# A nanobody against an avidin family protein

The surface this nanobody covers, on an avidin family protein from Alphaproteobacteria, combines aspartate-bearing loops with neighbouring strands of mixed polar and hydrophobic character.

Target: MILKRFACSLSLLALPFGAGAQSLAPQTTWVNDHAKLVIQSVDGGGQLAGTYTNYDAGFGCAGRPFPVTGWIDGDLISFTVHRTDPANCTIIQAWTGFVRDGQLLVEYLAAATEGGRSGPIKGTDRYRQQ

Starting nanobody: QVQLVESGGGLVQAGGSLRLSCAASGFTISSYNGHWYRQAPGKEREWVAAIKDDGSKTHYADSVKGRFTISRDNAKNTVYLQMNSLKPEDTAVYYCNVRPSMWDEYGPSYWGQGTQVTVSS

Backbone model:
């Protein structure tokens, strides 16, 4: 009886799309105050091509775009970036995350050999679609 | 209490120079990487330059390389941007930004309120 009423009530409402502004679609750009992810293409198997740029001077090669290697499946993403310039930077960074409520939410783990600092670097980040 | 204040903006003729300063108060910038960004009317904010907390490395956007120099004086708690050979396309509000340099302390960044630079032709 109660389950019948729940089902009937929900079926009578014109629900809005749950999709929001998310979509890790080709030719999209995702930004925050220190970084940019450009998704250029996504092939039939979900492999993405694009670039990642980080503007923080504490990360290698600030302001330079580097190609990403990774995967997109719906609102899910994972990718790796090798940011390297032999004189200036070496960092390998892996990201995993998803789009929720129009924002790209990620966790990352990186390895770097910059400025006498070594070992894993981890954190979270948040991007909006540009 | 904590703030960054930019100064040194203004109106200048093309080919001229300006020196921007970004003074921190309420915290010490010696453990922060420094950055300059700019935003022209109707355009996205763009990164301009970056400097390591100890000043050992600097980076520049291609559009400003050879004309702009970022520097810092940690004893004065200040980051600078020397802008030479200014062009009308350098017209923008310039923002200072600092972020913690410690890899395991990914804390908040601090932003100034911006200073207007206008380059007349």
């Amino acid at each position: 009886m109660i389950l019948k009423r729940f089902a009937c009530s929900l079926s009578l409402l014109a629900l809005p799309f749950g999709a929001g502004a998310q979509s890790l679609a080709p030719q999209t750009t995702w930004v925050n105050d220190h970084a940019k992810l450009v998704i250029q293409s996504v092939d039939g198997g979900g492999q993405l091509a694009g670039t990642y740029t980080n503007y923080d001077a504490g990360f290698g090669c600030a302001g330079r775009p580097f190609p990403v290697t990774g995967w997109i499946d719906g609102d899910l993403i994972s990718f790796t970036v090798h940011r390297t310039d032999p004189a200036n930077c070496t960092i390998i960074q892996a990201w995993t995350g998803f789009v929720r409520d129009g924002q790209l939410l990620v966790e990352y783990l990186a390895a770097a050999t910059e400025g006498g600092r070594s070992g894993p670097i981890k954190g979270t980040d948040r991007y909006r679609q540009q | 209490q904590v703030q960054l204040v930019e100064s040194g903006g203004g109106l200048v003729q093309a080919g001229g120079s300006l020196r921007l300063s970004c003074a921190a108060s309420g915290f010490t910038i010696s453990s922060y990487n420094g950055h300059w960004y700019r935003q022209a009317p109707g355009k996205e904010r763009e990164w301009v330059a970056a400097i390591k907390d100890d000043g050992s490395k600097t980076h520049y956007a291609d559009s400003v390389k050879g004309r702009f120099t970022i520097s810092r004086d940690n004893a004065k708690n200040t980051v600078y941007l020397q802008m030479n050979s200014l062009k009308p396309e350098d017209t923008a509000v310039y923002y200072c930004n600092v972020r913690p340099s410690m890899w395991d302390e990914y804390g908040p960044s601090y932003w100034g309120q911006g200073t207007q630079v206008t380059v007349s032709s």

Structures and outcomes alike were computed, with nothing measured in the lab. Numbering is sequential along each chain, not by antibody convention. Every edit was made in the binder, on the best design so far, called the parent.

At the start, the binder's CDR1, CDR2 and framework lay against the target's loops, while CDR3 reached from target Asp33 and Asp56 across to the strand residue Ile121.

## Trial 1

Combining p.Ile51Tyr in CDR2 with p.Trp103Leu in CDR3 was predicted to diminish binding. Tryptophan had rested against target Glu114, Arg117 and Ile121; leucine kept only Ile121. Tyrosine, like isoleucine, just grazed target Ala57. Neither edit could be singled out, and the parent stayed.

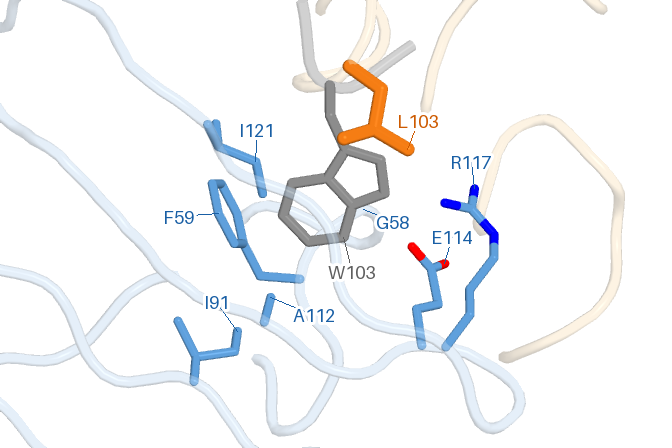
Edit p.Trp103Leu near target Glu114, Arg117 and Ile121, with the old side chain gray, the new orange and target residues blue. Dashes in these pictures mark polar contacts in a single prediction; a bond that most other predictions lack is treated as absent in the text.

## Trial 2

On its own, p.Trp103Val left the modelled interface about as good as before and was not kept. Valine also retained only target Ile121, and binder Glu44 lost its hydrogen bond to target Gln130. The tryptophan's wider reach apparently mattered little in this parent.

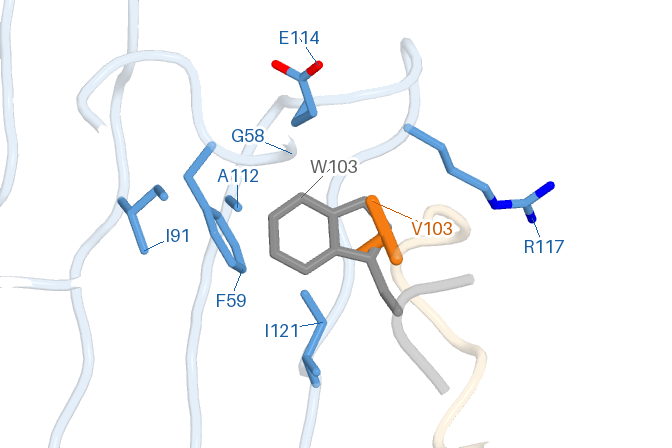
Edit p.Trp103Val beside target Glu114, Arg117 and Ile121.

## Trial 3

Together, p.His59Arg in CDR2 and p.Met102Tyr and p.Trp103Gln in CDR3 underperformed severely in silico. Histidine had lain against target Cys61 and Ala62, tryptophan against the strands, and methionine had no consistent partner. The variant could not be placed reliably, leaving the cause unresolved.

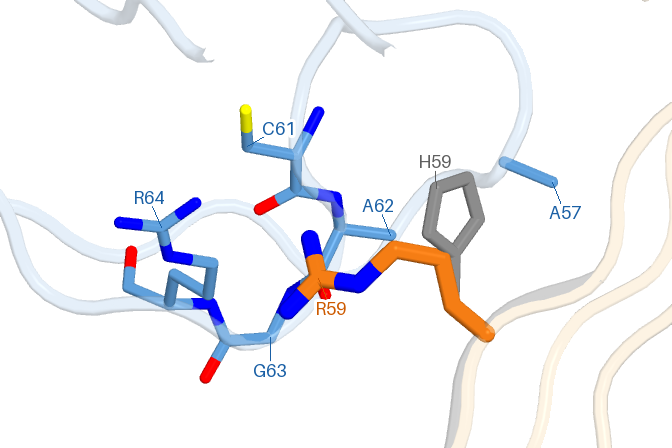
Edit p.His59Arg, overlaid on the parent's pose, near target Cys61, Ala62 and Gly63.

## Trial 4

The CDR3 edit p.Arg99Glu was expected to reduce affinity sharply. Arginine had formed salt bridges with target Asp33 and Asp56 and leaned on target His34. With glutamate, no convincing arrangement emerged, probably because attraction to those carboxylates had become repulsion.

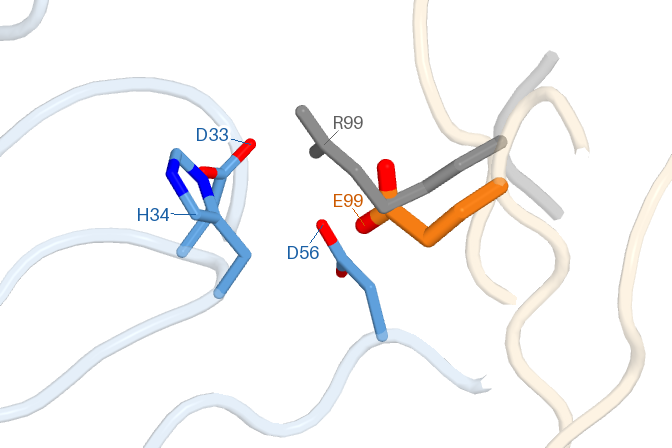
Edit p.Arg99Glu among target Asp33, His34 and Asp56.

## Trial 5

With p.Lys57Ser in CDR2 and p.Pro100Lys and p.Glu105Leu in CDR3, the modelled interface improved, and this became the parent. Serine gave up lysine's contacts with target Asn88 and brushed target Ala57. The old proline and glutamate had lacked regular partners; now lysine approached target Asp56 and leucine packed against target Ile121. Hydrophobic contact and a more positive CDR3 may have helped, but credit belonged to the set.

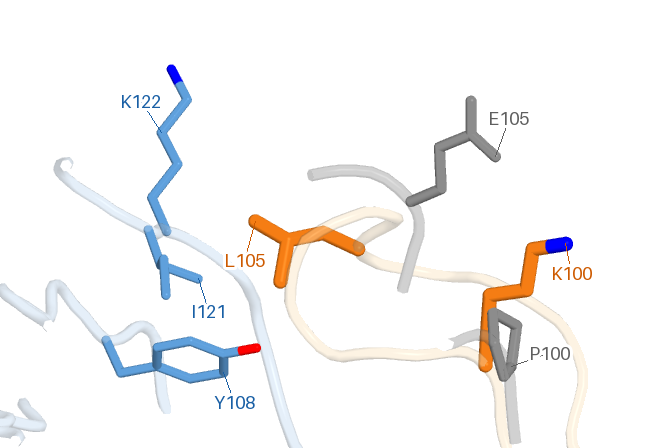
Edits p.Glu105Leu and p.Pro100Lys, shown with target Tyr108, Ile121 and Lys122.

## Trial 6

Introducing p.Arg99Asn was predicted to destabilize the complex greatly. Asparagine hydrogen-bonded to target Asp56, but the salt bridge to target Asp33 and the packing on His34 disappeared, and the binder shifted. Since both neutral and acidic replacements fared badly, arginine's charge and reach probably mattered.

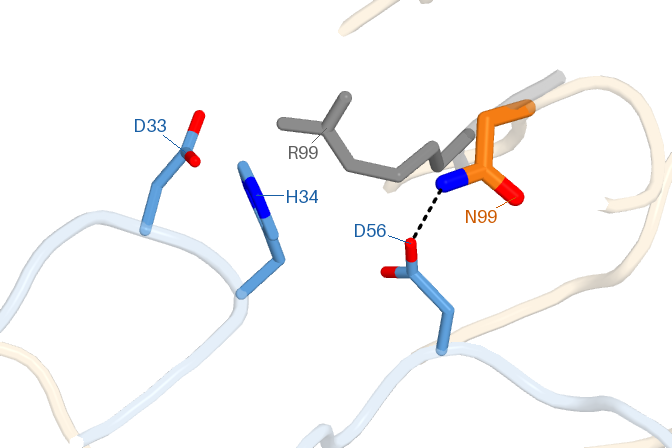
Edit p.Arg99Asn beside target Asp33, His34 and Asp56.

## Trial 7

In CDR3, p.Tyr106Phe made no appreciable difference in silico, so the parent remained. Tyrosine had hydrogen-bonded to the backbone of target Lys122 and Gly123 and rested on Gly123. Phenylalanine, lacking the hydroxyl, held no lasting contact, suggesting those interactions were dispensable.

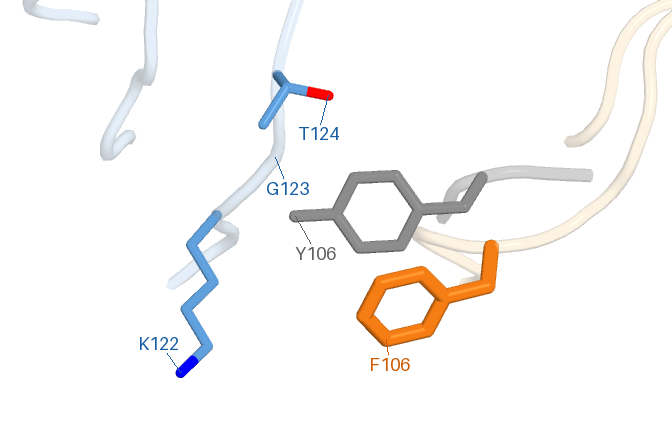
Edit p.Tyr106Phe near target Lys122, Gly123 and Thr124.

## Trial 8

Pairing p.Ala50Asp in CDR2 with p.Leu105Ile in CDR3 made the modelled interface deteriorate drastically, with no dependable pose. Alanine had sat against target Ala57, and leucine against target Ile121. Putting a charge at a nonpolar contact seemed the likelier problem, though this trial could not separate the edits.

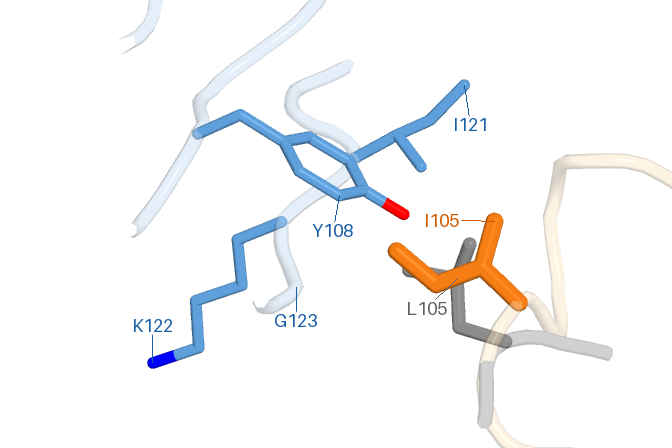
Edit p.Leu105Ile near target Tyr108, Ile121 and Lys122.

## Trial 9

The single CDR3 edit p.Gly107Lys was predicted to boost binding and was carried forward. Glycine had made no persistent contact, whereas lysine hydrogen-bonded to the backbone of target Lys122, perhaps anchoring the loop to that strand. The gain came despite binder Arg99 losing its salt bridge to target Asp33 and binder Tyr106 its packing on target Gly123.

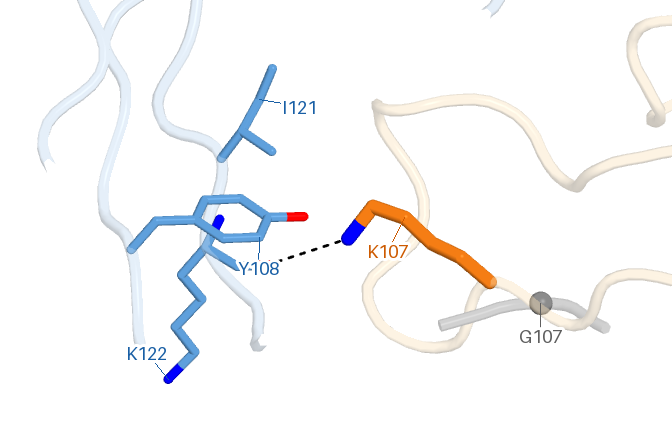
Edit p.Gly107Lys beside target Tyr108, Ile121 and Lys122.

## Trial 10

The CDR1 pair p.Gly34Ala and p.His35Arg outperformed the parent in silico and replaced it. Histidine had contacted target Asp56 and the backbone of Ala57; arginine instead hydrogen-bonded to the backbone of target Asp33 and lay against His34 and Tyr55. Alanine, like glycine, stayed clear of the target. Binder Lys52 gained packing on target Gly58 and binder Arg99 a salt bridge to target Asp125, while binder Asn33 and Ala50 eased off target Ala57. A long cation plausibly suited these acidic loops, although alanine might have helped shape CDR1.

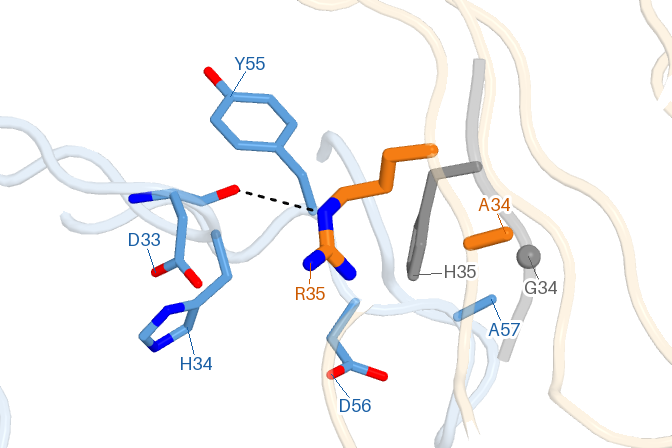
Edits p.His35Arg and p.Gly34Ala near target Asp33, His34, Tyr55 and Asp56.

## Trial 11

The reversion p.Arg35His, made with p.Met102Ile and p.Leu105Arg, was expected to reduce affinity substantially. Histidine contacted target Tyr55 and Asp56, abandoning Asp33 and His34, and the bridge from binder Arg99 to target Asp125 vanished. Isoleucine kept methionine's packing on target Phe59 and Ile121 but exchanged Ile91 for Glu114. The new arginine lost leucine's faint contact with target Lys122. This fitted a role for binder Arg35 without isolating it.

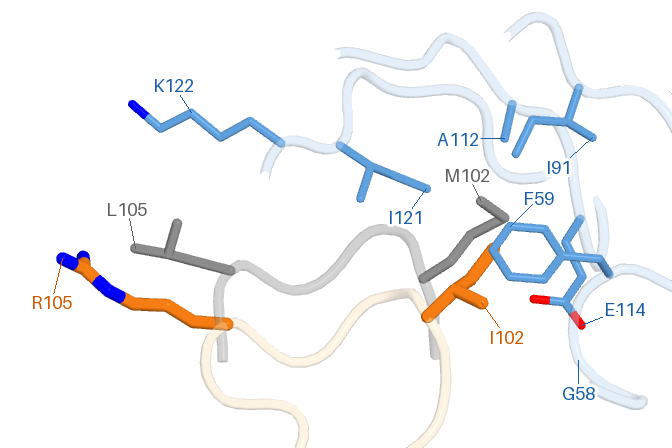
Edits p.Met102Ile and p.Leu105Arg, shown with target Phe59, Ile91, Ile121 and Lys122.

## Trial 12

With p.Lys52Arg in CDR2 and p.Leu105Thr in CDR3, predicted binding was essentially unchanged, and neither was adopted. Arginine preserved lysine's salt bridge to target Glu114 and its packing on Ala57 and Gly58, suggesting either cation would serve. Threonine, like leucine, only skimmed target Lys122. Binder Met102 lost target Ile91, and binder Trp103 lost target Phe59, at no evident net cost.

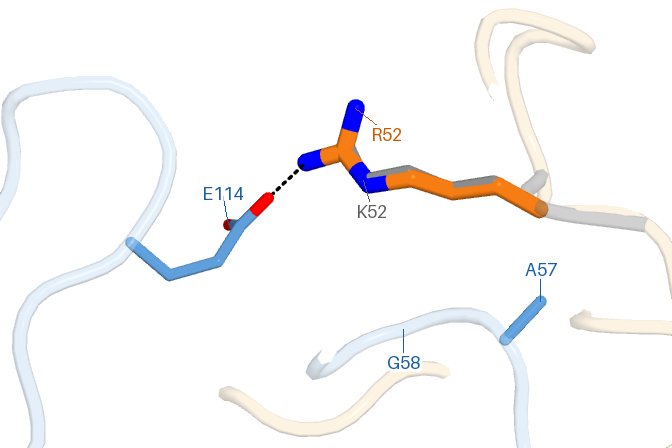
Edit p.Lys52Arg beside target Ala57, Gly58 and Glu114.

## Trial 13

Making p.Trp103Phe was predicted to diminish binding. In this parent, tryptophan spread over target Phe59, Ala112, Glu114, Arg117 to Gly119 and Ile121, and hydrogen-bonded to Glu114. Phenylalanine, smaller and without a hydrogen-bond donor, touched only Glu114, Arg117 and Ile121. Valine had been tolerated earlier, so the indole probably mattered more once it was more fully engaged.

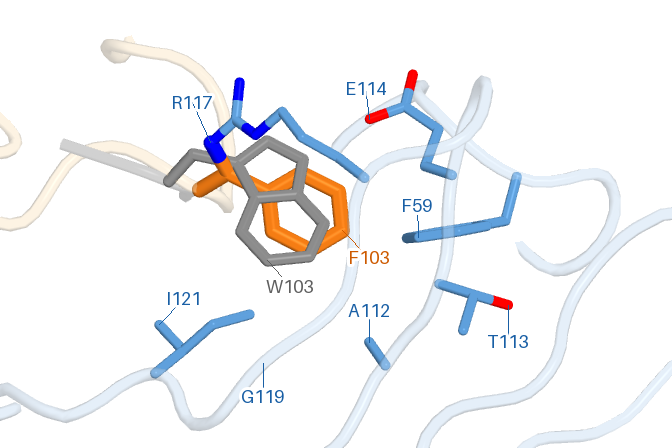
Edit p.Trp103Phe among target Phe59, Ala112, Glu114, Arg117 and Ile121.

## Trial 14

Tried alone, p.Ala50Asp was predicted to destabilize the complex severely. Alanine had lightly touched target Tyr55 and Ala57. Aspartate pressed against Ala57, while binder Arg35 lost its hold on target Asp33 and His34, and binder Asn33 its packing on target Asp56. A confined carboxylate probably disturbed these neighbours, which might also explain trial 8.

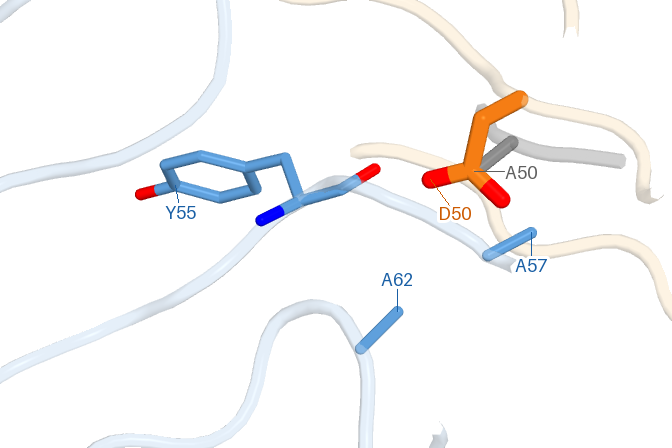
Edit p.Ala50Asp near target Tyr55, Ala57 and Ala62.

## Trial 15

After p.Asn33Tyr in CDR1, p.Ile51Met in CDR2 and p.Ser109Lys in CDR3, the modelled interface deteriorated badly, yielding no trustworthy pose. Asparagine had hydrogen-bonded to target Asp56 and serine to target Asp33, while isoleucine scarcely met target Ala57. Bulkier residues may not have fitted beside the aspartates, but no edit was isolated.

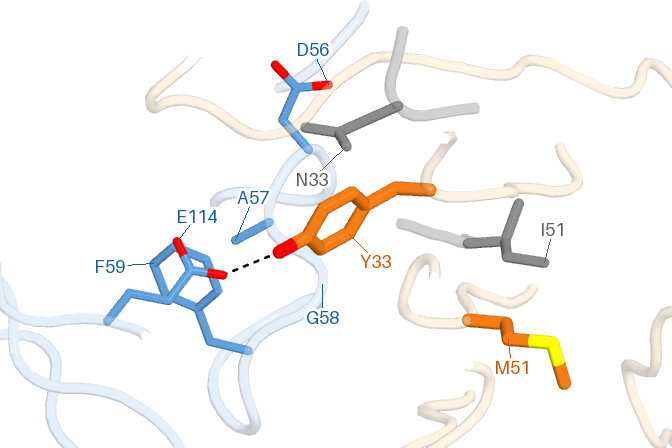
Edits p.Asn33Tyr and p.Ile51Met near target Asp56, Ala57 and Gly58.

## Trial 16

The CDR3 combination p.Asn97Ser, p.Leu105Phe and p.Ser109Gly underperformed by a wide margin in silico. Position 97 lost its slight contact with target Asp33, and position 109 its hydrogen bond to that residue. Phenylalanine packed on target Lys122 and Gly123, where leucine had only brushed Lys122. That extra packing may have been poor compensation for loosening the hold on Asp33.

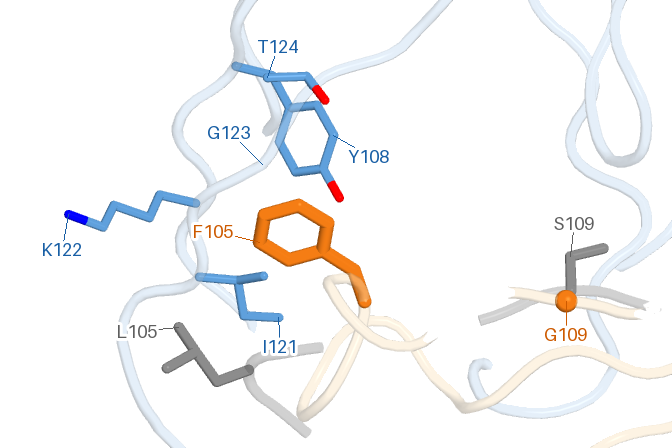
Edits p.Leu105Phe and p.Ser109Gly, with the parent overlaid on the variant's pose, near target Ile121, Lys122 and Gly123.

## The best design

The trial 10 design was best overall, far outperforming the start in silico, with a confidently predicted interface. It carried p.Gly34Ala, p.His35Arg, p.Lys57Ser, p.Pro100Lys, p.Glu105Leu and p.Gly107Lys.

Final nanobody: QVQLVESGGGLVQAGGSLRLSCAASGFTISSYNARWYRQAPGKEREWVAAIKDDGSSTHYADSVKGRFTISRDNAKNTVYLQMNSLKPEDTAVYYCNVRKSMWDLYKPSYWGQGTQVTVSS

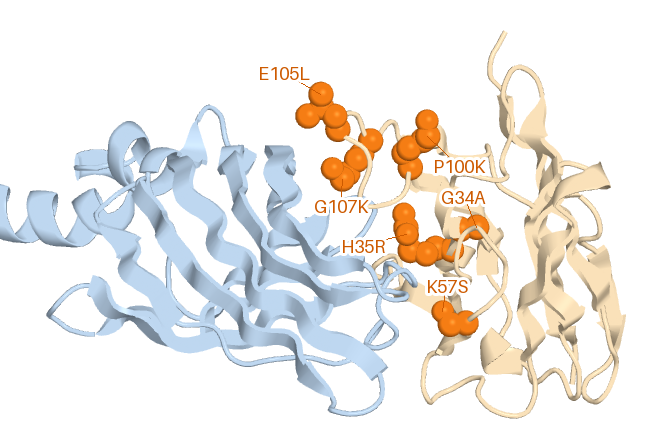
The final complex, with the target pale blue, the binder pale orange and side chains differing from the start as orange spheres.

## What this target wants

The predictions favored positive and polar groups around the target's aspartates. In the final model, binder Arg99 bridged target Asp33, Asp56 and Asp125. It was supported by binder Arg35, introduced together with Ala34, and by compact hydrogen-bonding residues at binder positions 33 and 109.

Toward the strands, the models favored binder Trp103, with Met102 alongside, over the patch around target Phe59 and Ile121. Lysine or arginine at binder position 52 paired with target Glu114. Lysine was also favored at binder position 107, where it finally hydrogen-bonded to target Tyr108. Binder positions 105 and 106 seemed more forgiving.

The predictions argued against replacing binder Arg99 with an acidic or short neutral residue, putting aspartate in place of the small, nonpolar Ala50, or shrinking a fully engaged Trp103. Less certainly, because the edits came in groups, they discouraged giving up the binder's hydrogen bonds to target Asp33 and Asp56.